The target is a DUF7352 domain-containing protein, possibly just one domain of it.

Target sequence: MITIHKYPIKMHELFSLKMPAGATMLHVAVQHNIPQLWVRVDTSQPEREYLFGIFGTGHDLNKTMNPVDSYNPVALAPHLGSFMIHNDNLVFHLFGGIYA

Starting nanobody, numbered sequentially along the chain like the target: QVQLVESGGGSVQAGGSLRLSCAASGNILDFFQLGWFRQAPGKEREGVAALFIKSGATYYADSVKGRFTVSLDNAKNTVYLQMNSLKPEDTALYYCAAYEVRKTKEDGQIKLIEYWGQGTQVTVSA

Backbone model:
């Protein structure tokens, strides 16, 4: 069945979600204070692991990950959307949606 | 234990072409990303091009778009960087890097294990 699933987003520079293969990333928004990702999926497809990362505005995408000054390759993946939390005081950007 | 070996660097006149190769000792299809980075003297290392192995997606820095192309030869376990219309500003030490996904047993956290080659020099004269 082709349908739309919703996945809560983890607030990490690197995390994964399991979704059916061939998923299409649709939208990122905050719903009831929880960042969510809407995805078009085919539920007949086997689950695959997809990588994501969240970065704040002004973050140096060439230098990431405290305490180590290392590059995070998810920063070069497609931008999926941006969202705000804590009364719009914090702005984040979701990247990734690519197979792990 | 994974080894990456770059080759194909050298000196070329502005407007020329070079093809860099990155040969991997492990199965290249097991990586998450393989990419090209460069560092010029006195500058920070920067990403040049990348291939996300399992999705086929690519990345190019704005300064190289339309001039550089990354490609995979699975039979040779090698990623290439084709560099056309070279400029003196492209002069740098070029590195190949690969990223492997590892899950921790403890809580299923995702970590990326990075591997680097030793680099190959590209020099573009005016």
């Amino acid at each position: 069945m082709i349908t739309i699933h919703k996945y809560p987003i983890k607030m990490h520079e690197l995390f994964s979600l399991k979704m059916p293969a061939g998923a299409t990333m649709l939208h990122v928004a905050v719903q009831h204070n929880i960042p969510q990702l809407w995805v078009r999926v085919d539920t007949s497809q086997p689950e695959r692991e997809y990588l994501f990362g969240i970065f704040g505005t002004g973050h140096d995408l060439n230098k990431t990950m405290n305490p180590v000054d290392s590059y995070n390759p998810v920063a070069l993946a497609p931008h999926l959307g941006s969202f705000m939390i804590h009364n719009d005081n914090l702005v984040f950007h979701l990247f990734g949606g690519i197979y792990a | 234990q994974v080894q990456l070996v770059e080759s194909g660097g050298g000196s070329v006149q502005a407007g020329g072409s070079l093809r860099l190769s990155c040969a991997a000792s492990g199965n290249i299809l097991d990586f998450f990303q393989l990419g090209w980075f460069r560092q010029a003297p006195g500058k920070e290392r920067e990403g040049v091009a990348a291939l996300f192995i399992k999705s086929g997606a690519t990345y190019y820095a704005d300064s190289v778009k339309g001039r550089f192309t990354v490609s995979l030869d699975n039979a040779k376990n090698t990623v290439y960087l084709q560099m056309n219309s070279l400029k003196p500003e492209d002069t740098a030490l070029y590195y190949c890097a690969a990223y492997e996904v590892r899950k921790t047993k403890e809580d299923g956290q995702i970590k990326l294990i990075e591997y680097w080659g030793q680099g190959t020099q590209v020099t573009v004269s005016a």

All structures and binding effects described here are computed, and none has been measured.

The first trial puts asparagine in place of Phe32 in the binder's CDR1, and predicted affinity falls steeply. The phenylalanine lies against the target's Leu51, Pro73, Val74, Ile98, Tyr99 and Ala100, whereas the variant has no reliable pose. A small polar amide is probably a poor match for so broad and hydrophobic a patch.

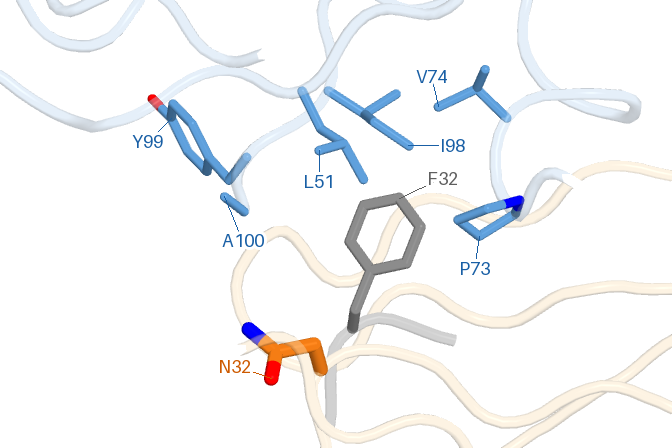
Asparagine in place of Phe32 near target Leu51, Pro73 and Ile98, with the old side chain gray, the new one orange and target residues blue. Here and below, any dashes link polar atoms that lie close in one sampled model; the description keeps to bonds found in a majority of the models.

With aspartate in place of Leu112 in CDR3, the binder is predicted to bind much worse. Leucine touches the target's Leu14 and Pro73, and with aspartate the complex cannot be modelled convincingly. Burying a charge between these nonpolar residues would cost hydration with nothing to repay it.

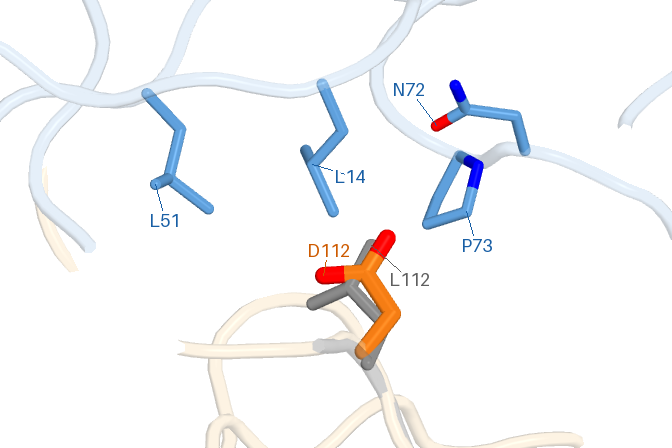
Aspartate in place of Leu112, laid onto the parent's pose, near target Leu14 and Pro73.

Isoleucine in place of Phe52 in CDR2 is expected to hurt badly. The ring rests on the target's Leu76, Ala77 and Ile98, and without it the binder's placement becomes uncertain. Since isoleucine is also hydrophobic, the ring's size or flat shape seems to matter.

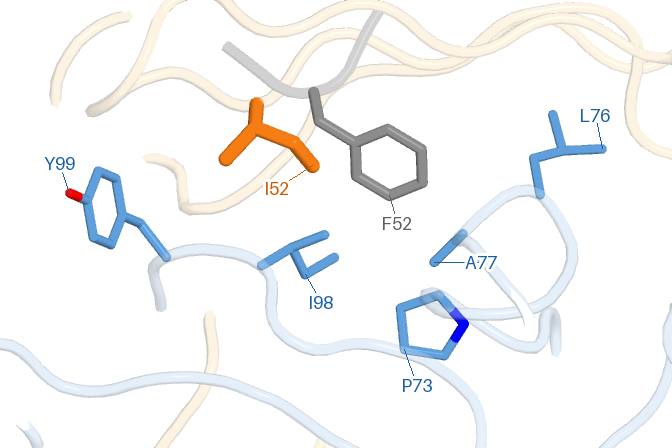
Isoleucine in place of Phe52, near target Leu76, Ala77 and Ile98.

Alanine in place of Gln33 in CDR1 is predicted to bind much better. Glutamine presses against the target's Pro73, which alanine only grazes. Although the binder's Phe32 loses target Tyr99, its Arg45 gains contact with target Tyr71, its Gly47 backbone hydrogen-bonds to Asn62, and its Ala50 reaches Leu76. Removing bulk may let the nanobody settle more closely. This variant becomes the parent, the design on which further mutations are made.

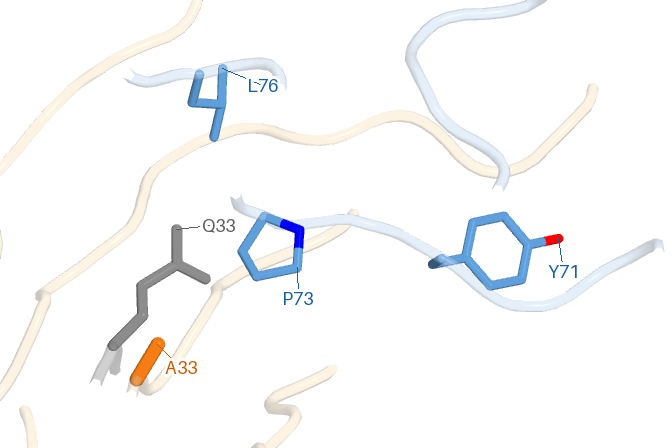
Alanine in place of Gln33, with target Tyr71, Pro73 and Leu76.

The next trial combines three CDR3 mutations, phenylalanine in place of Gln109, arginine in place of Leu112 and proline in place of Glu114, and predicted affinity drops sharply. Phe109 keeps the contact with target His12 and adds Lys10. Arg112 trades the target's Leu14 and Pro73 for a salt bridge to Glu13 and hydrogen bonds to the Ser70 and Tyr71 backbone. Pro114 touches target Asp69 but forfeits glutamate's hydrogen bonds to Ser70 and Tyr71. The new polar contacts apparently do not cover the losses, though no single mutation can be blamed.

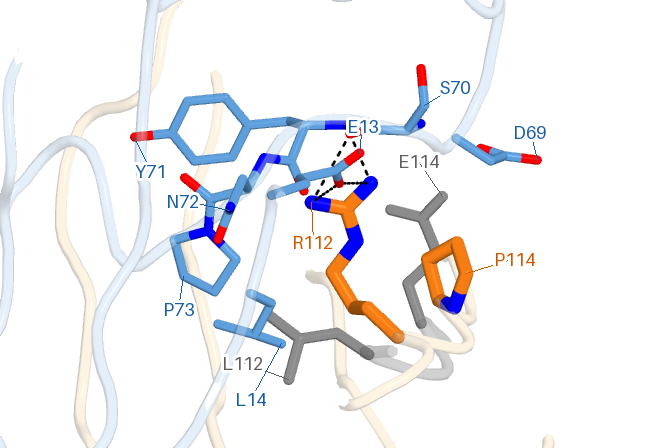
Arginine in place of Leu112 and proline in place of Glu114, near target Glu13, Asp69, Ser70 and Tyr71.

Leucine in place of Phe52, tryptophan in place of the binder's Tyr99 and tyrosine in place of Lys103 are together computed to be strongly unfavorable. Leu52 keeps target Ile98 but loses Pro73 and Ala77. In CDR3, Trp99 preserves the contacts with target Tyr71 and Pro73, while Tyr103 reduces a salt bridge with target Glu49 to a hydrogen bond. The framework's Glu44 also loses its salt bridge to target Lys63. Any of these losses could contribute.

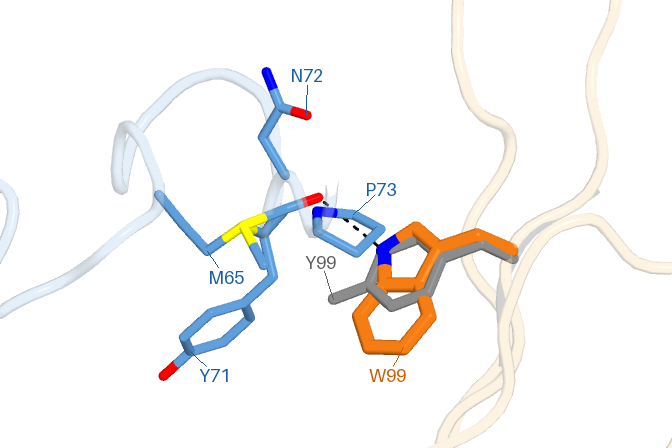
Tryptophan in place of the binder's Tyr99, near target Tyr71, Asn72 and Pro73.

Glutamine in place of Tyr59 in CDR2 is expected to make a much weaker binder. Tyrosine spans the target's Leu76, Ala77, Pro78 and Ile98, of which glutamine retains only Leu76. The ring's broad nonpolar face is the likely loss.

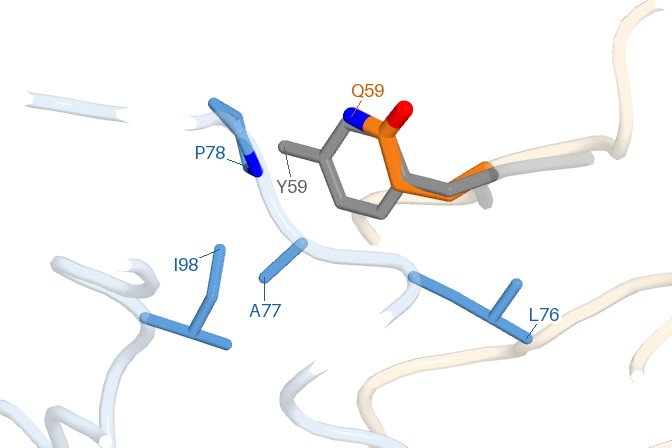
Glutamine in place of Tyr59, near target Leu76, Ala77, Pro78 and Ile98.

Predicted affinity falls with tyrosine in place of Ala50 in CDR2. The larger residue keeps target Leu76 and adds Pro73, but the framework loses its bonds to target Asn62 and Lys63, and the binder's Phe52 leaves Ala77. The ring may act as a wedge, gaining contact locally while loosening the fit elsewhere.

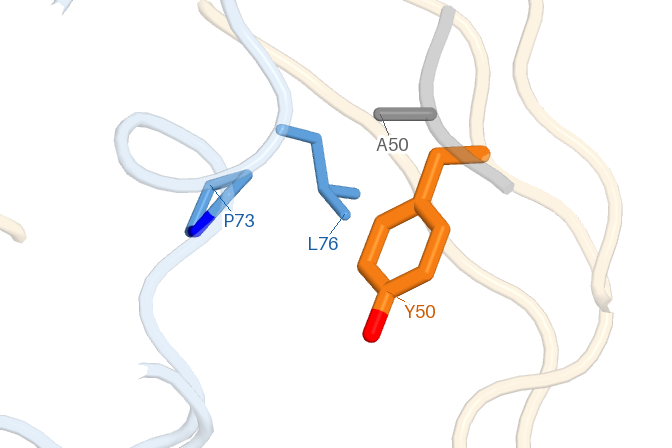
Tyrosine in place of Ala50, near target Pro73 and Leu76.

A variant with leucine in place of both Phe52 and the binder's Tyr99, plus glutamine in place of Ile110 in CDR3, is predicted to bind far worse. In the parent, Ile110 lies against the target's Leu14, Phe15, Ser16 and Leu51 and pairs its backbone with Leu14. The variant docks differently, with Leu52 on target Phe92, Leu99 on Ile85 and His86, and Gln110 on Lys10 and Met11. Removing several hydrophobic anchors at once may leave too little to hold the original pose.

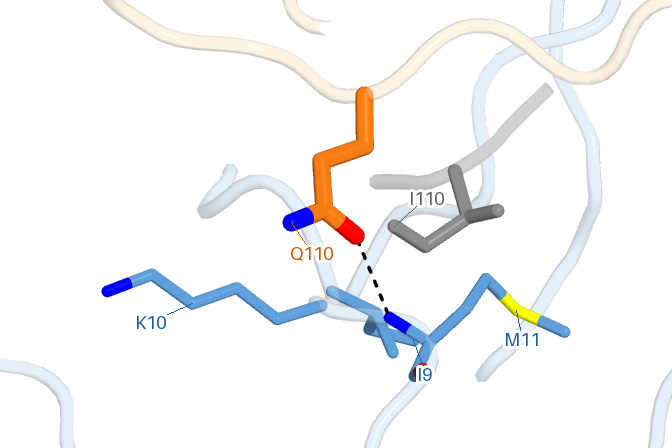
Glutamine in place of Ile110, with the parent laid onto the new pose, near target Ile9, Lys10 and Met11.

Arginine in place of Tyr59 is computed to be highly unfavorable. It touches target Leu76 and hydrogen-bonds to its backbone, but gives up Ala77, Pro78 and Ile98. As with glutamine, a flexible polar chain seems unable to cover this surface as tyrosine does.

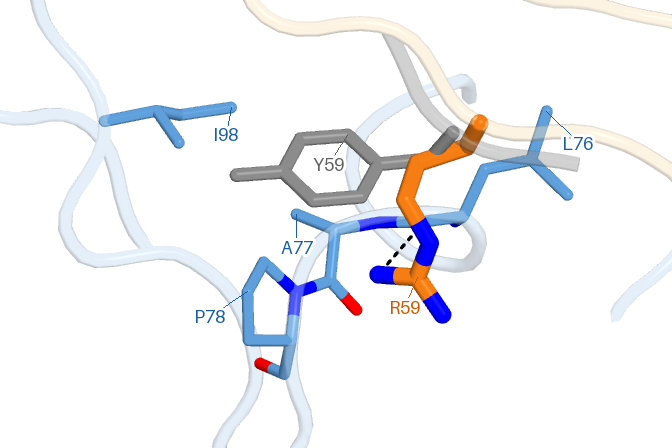
Arginine in place of Tyr59, near target Leu76, Ala77 and Pro78.

Phenylalanine in place of Leu112 is expected to hurt. It retains the target's Leu14 and Pro73 and adds Leu51 and Val74, yet the binder's Gly47, Ala50 and Ser55 lose their contacts with target Asn62, Leu76 and Tyr99, respectively. The extra bulk may disturb how the rest of the binder sits.

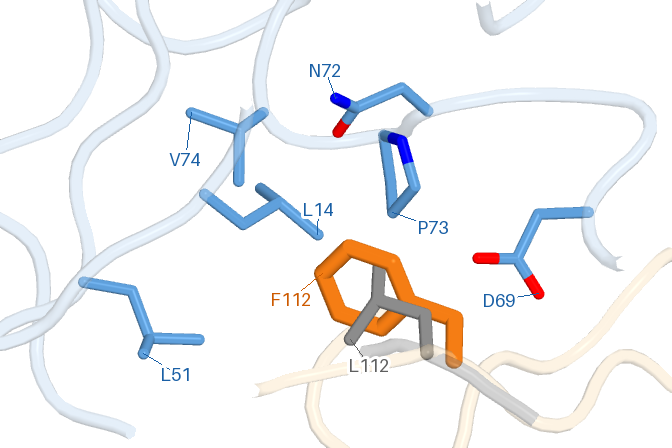
Phenylalanine in place of Leu112, near target Leu14, Leu51, Pro73 and Val74.

With valine in place of Lys54 in CDR2, predicted affinity declines. Both side chains touch the target's Tyr99, so the contacts do not explain the difference.

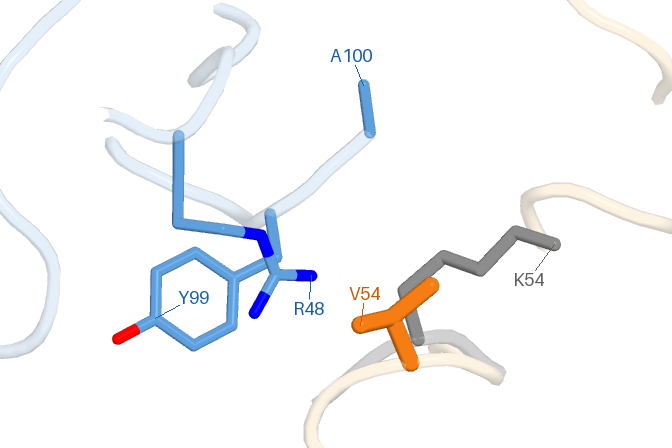
Valine in place of Lys54, near target Tyr99 and Ala100.

Tyrosine in place of Leu112 is predicted to bind worse. It keeps target Leu14 and Pro73 and adds contact and a hydrogen bond with Asn72. No lost contact accounts for the result, but taken with phenylalanine, it suggests that this site suits leucine's shape better than a ring.

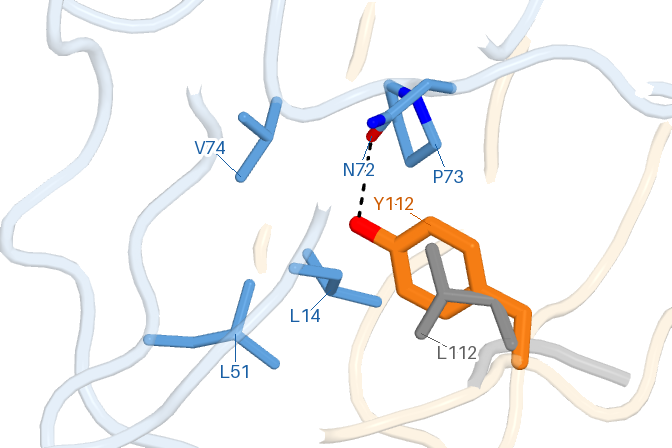
Tyrosine in place of Leu112, near target Leu14, Asn72 and Pro73.

Valine in place of Ala33 is expected to give a weaker binder. It makes fuller contact with target Pro73, while the binder's Phe52 loses that proline and its Ala50 loses target Leu76. Like the original glutamine, valine probably takes up room that is better left free.

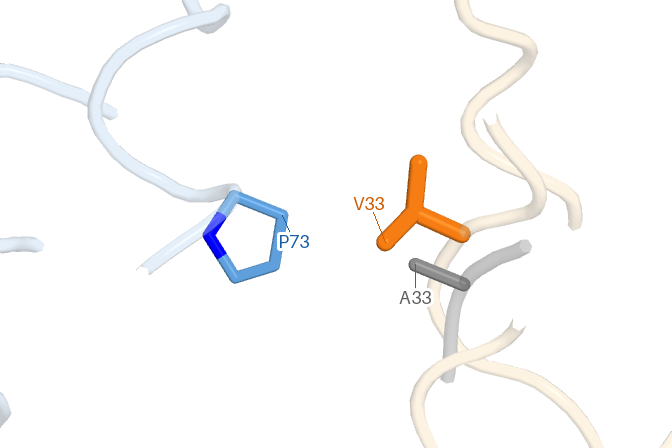
Valine in place of Ala33, beside target Pro73.

Tryptophan in place of Tyr59, valine in place of the binder's Tyr99 and glycine in place of Glu114 together lower predicted affinity. Despite its size, Trp59 touches only target Leu76. Val99 stays on target Tyr71 and Pro73 but loses the hydrogen bond to the Tyr71 backbone, and Gly114 makes no lasting contact. The pose shifts and framework contacts are lost, with no way to apportion the cost.

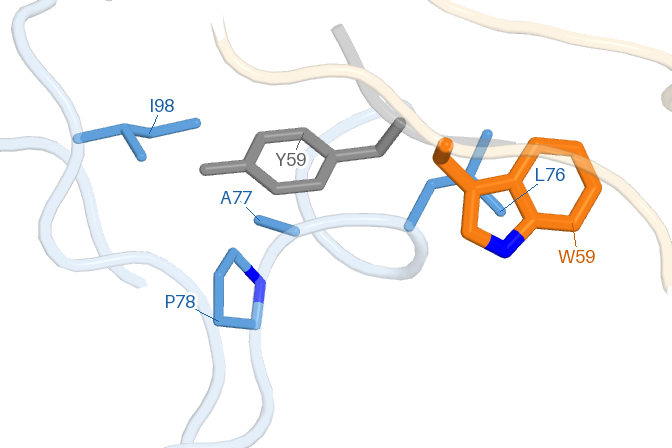
Tryptophan in place of Tyr59, near target Leu76, Ala77, Pro78 and Ile98.

Arginine in place of Phe52, glutamate in place of Ser55 in CDR2 and valine in place of Ile110 are jointly expected to hurt a great deal. Arg52 keeps only target Ile98. Where serine touches target Tyr99, Glu55 hydrogen-bonds to its backbone and rests on Ile98. Val110 retains the backbone pairing with target Leu14 but falls short of Ser16 and Leu51. The pose shifts, perhaps because two hydrophobic contacts shrink together.

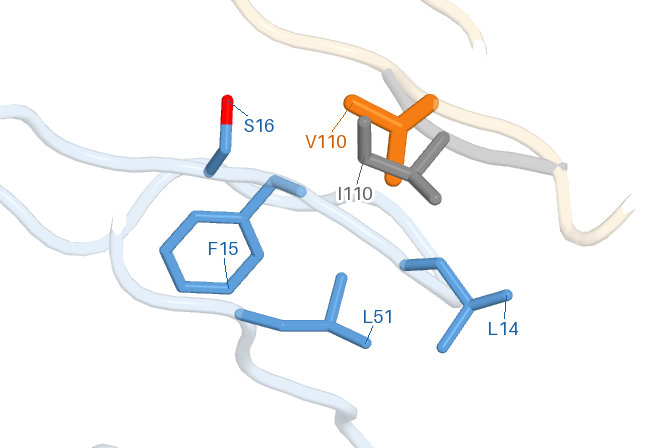
Valine in place of Ile110, near target Leu14, Phe15, Ser16 and Leu51.

Leucine in place of Phe52, now alone, is predicted to bind much worse. The parent's ring touches target Pro73, Ala77 and Ile98, and the variant has no dependable pose. This mutation could therefore be enough to explain both earlier combinations containing it, and it echoes isoleucine in pointing to a need for the ring.

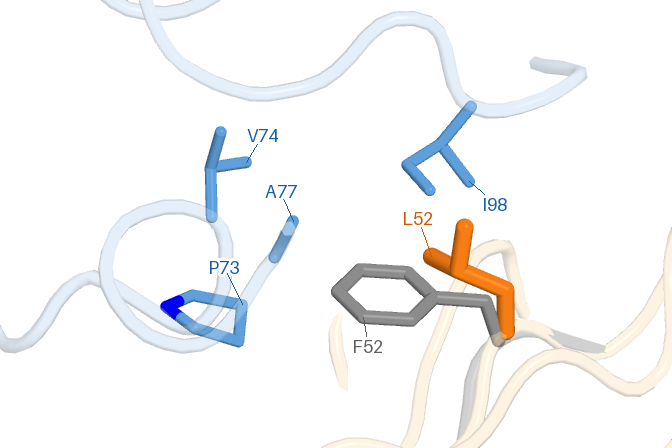
Leucine in place of Phe52, laid onto the parent's pose, near target Pro73, Ala77 and Ile98.

With glutamate in place of Ser55, tryptophan in place of the binder's Tyr99 and arginine in place of Lys103, predicted affinity rises. Glu55 again touches target Ile98 and bonds to the target's Tyr99 backbone. Trp99 keeps tyrosine's contacts and adds target Asn72, while Arg103 both maintains the salt bridge to target Glu49 and lies against it. The binder's Leu112 loses target Pro73, and its Glu114 loses the hydrogen bond to Ser70. No one mutation can take the credit, but Glu55 and Trp99 are evidently tolerated when Phe52 is intact. All three carry forward into the new parent.

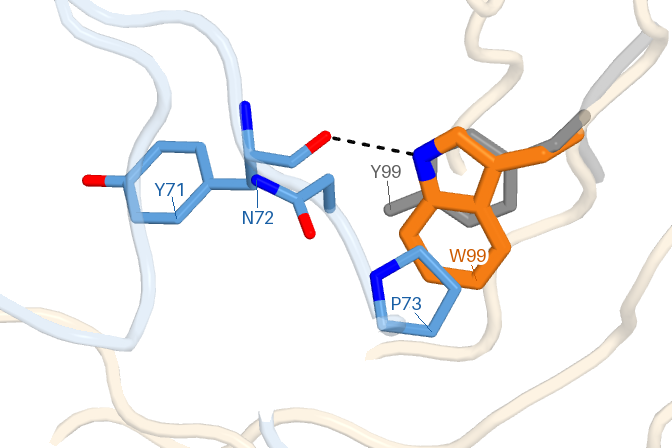
Tryptophan in place of the binder's Tyr99, beside target Tyr71, Asn72 and Pro73.

Arginine in place of Gln109 is expected to help. Both residues touch target His12, and elsewhere the binder's Glu114 regains its hydrogen bond to target Ser70 while its Asp107 loses packing against Lys10. These small changes offer no clear explanation. The mutation is kept.

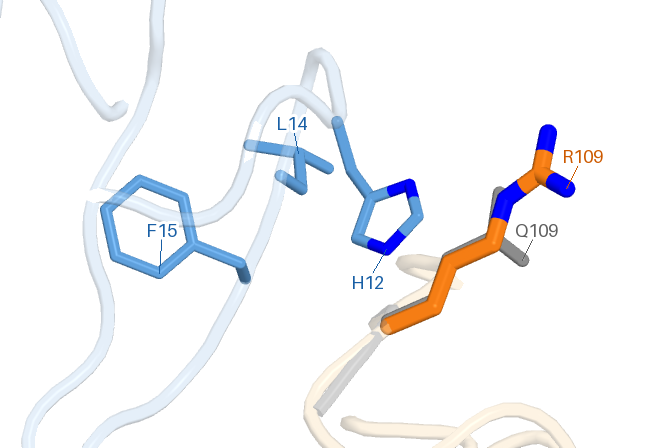
Arginine in place of Gln109, near target His12, Leu14 and Phe15.

The best design overall carries Ala33, Glu55, Trp99, Arg103 and Arg109. It has a confidently modelled interface and is predicted to bind far better than the starting nanobody.

Final sequence: QVQLVESGGGSVQAGGSLRLSCAASGNILDFFALGWFRQAPGKEREGVAALFIKEGATYYADSVKGRFTVSLDNAKNTVYLQMNSLKPEDTALYYCAAWEVRRTKEDGRIKLIEYWGQGTQVTVSA

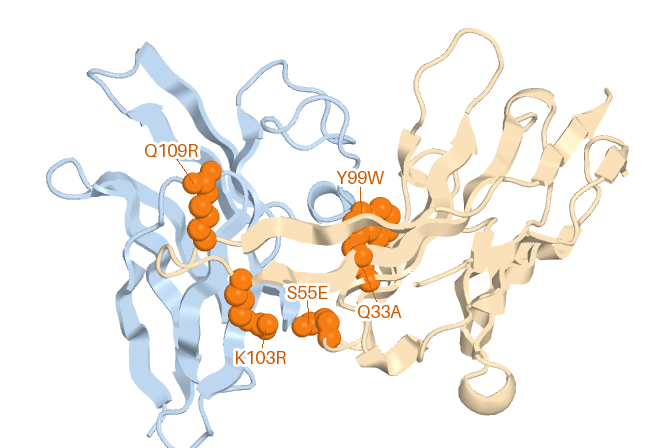
The final complex, with the target pale blue, the binder pale orange and side chains that differ from the start as orange spheres.

For this target, the predictions favor a closely fitted hydrophobic center: binder Phe32 on target Leu51, Ile98 and Ala100, Phe52 on Pro73, Ala77 and Ile98, and Tyr59 along Leu76 to Pro78. In CDR3 they favor leucine at 112 against target Leu14 and an aromatic residue at 99 that bonds to the Tyr71 backbone. Ile110 along target Leu14 to Ser16 and Glu114 at Ser70 also appear worth keeping, though neither was changed alone. Binder positions 33 and 50 do best as alanine, apparently allowing the framework to meet target Asn62, Lys63 and Tyr71.

Around this center, the favored binder has Lys54 and Glu55 by target Tyr99, Arg103 paired with Glu49, and Arg109 at His12. The predictions argue against polar replacements for the hydrophobic anchors, aliphatic residues at 52, and added bulk at 33, 50 or 112, even where a larger side chain makes more contacts of its own.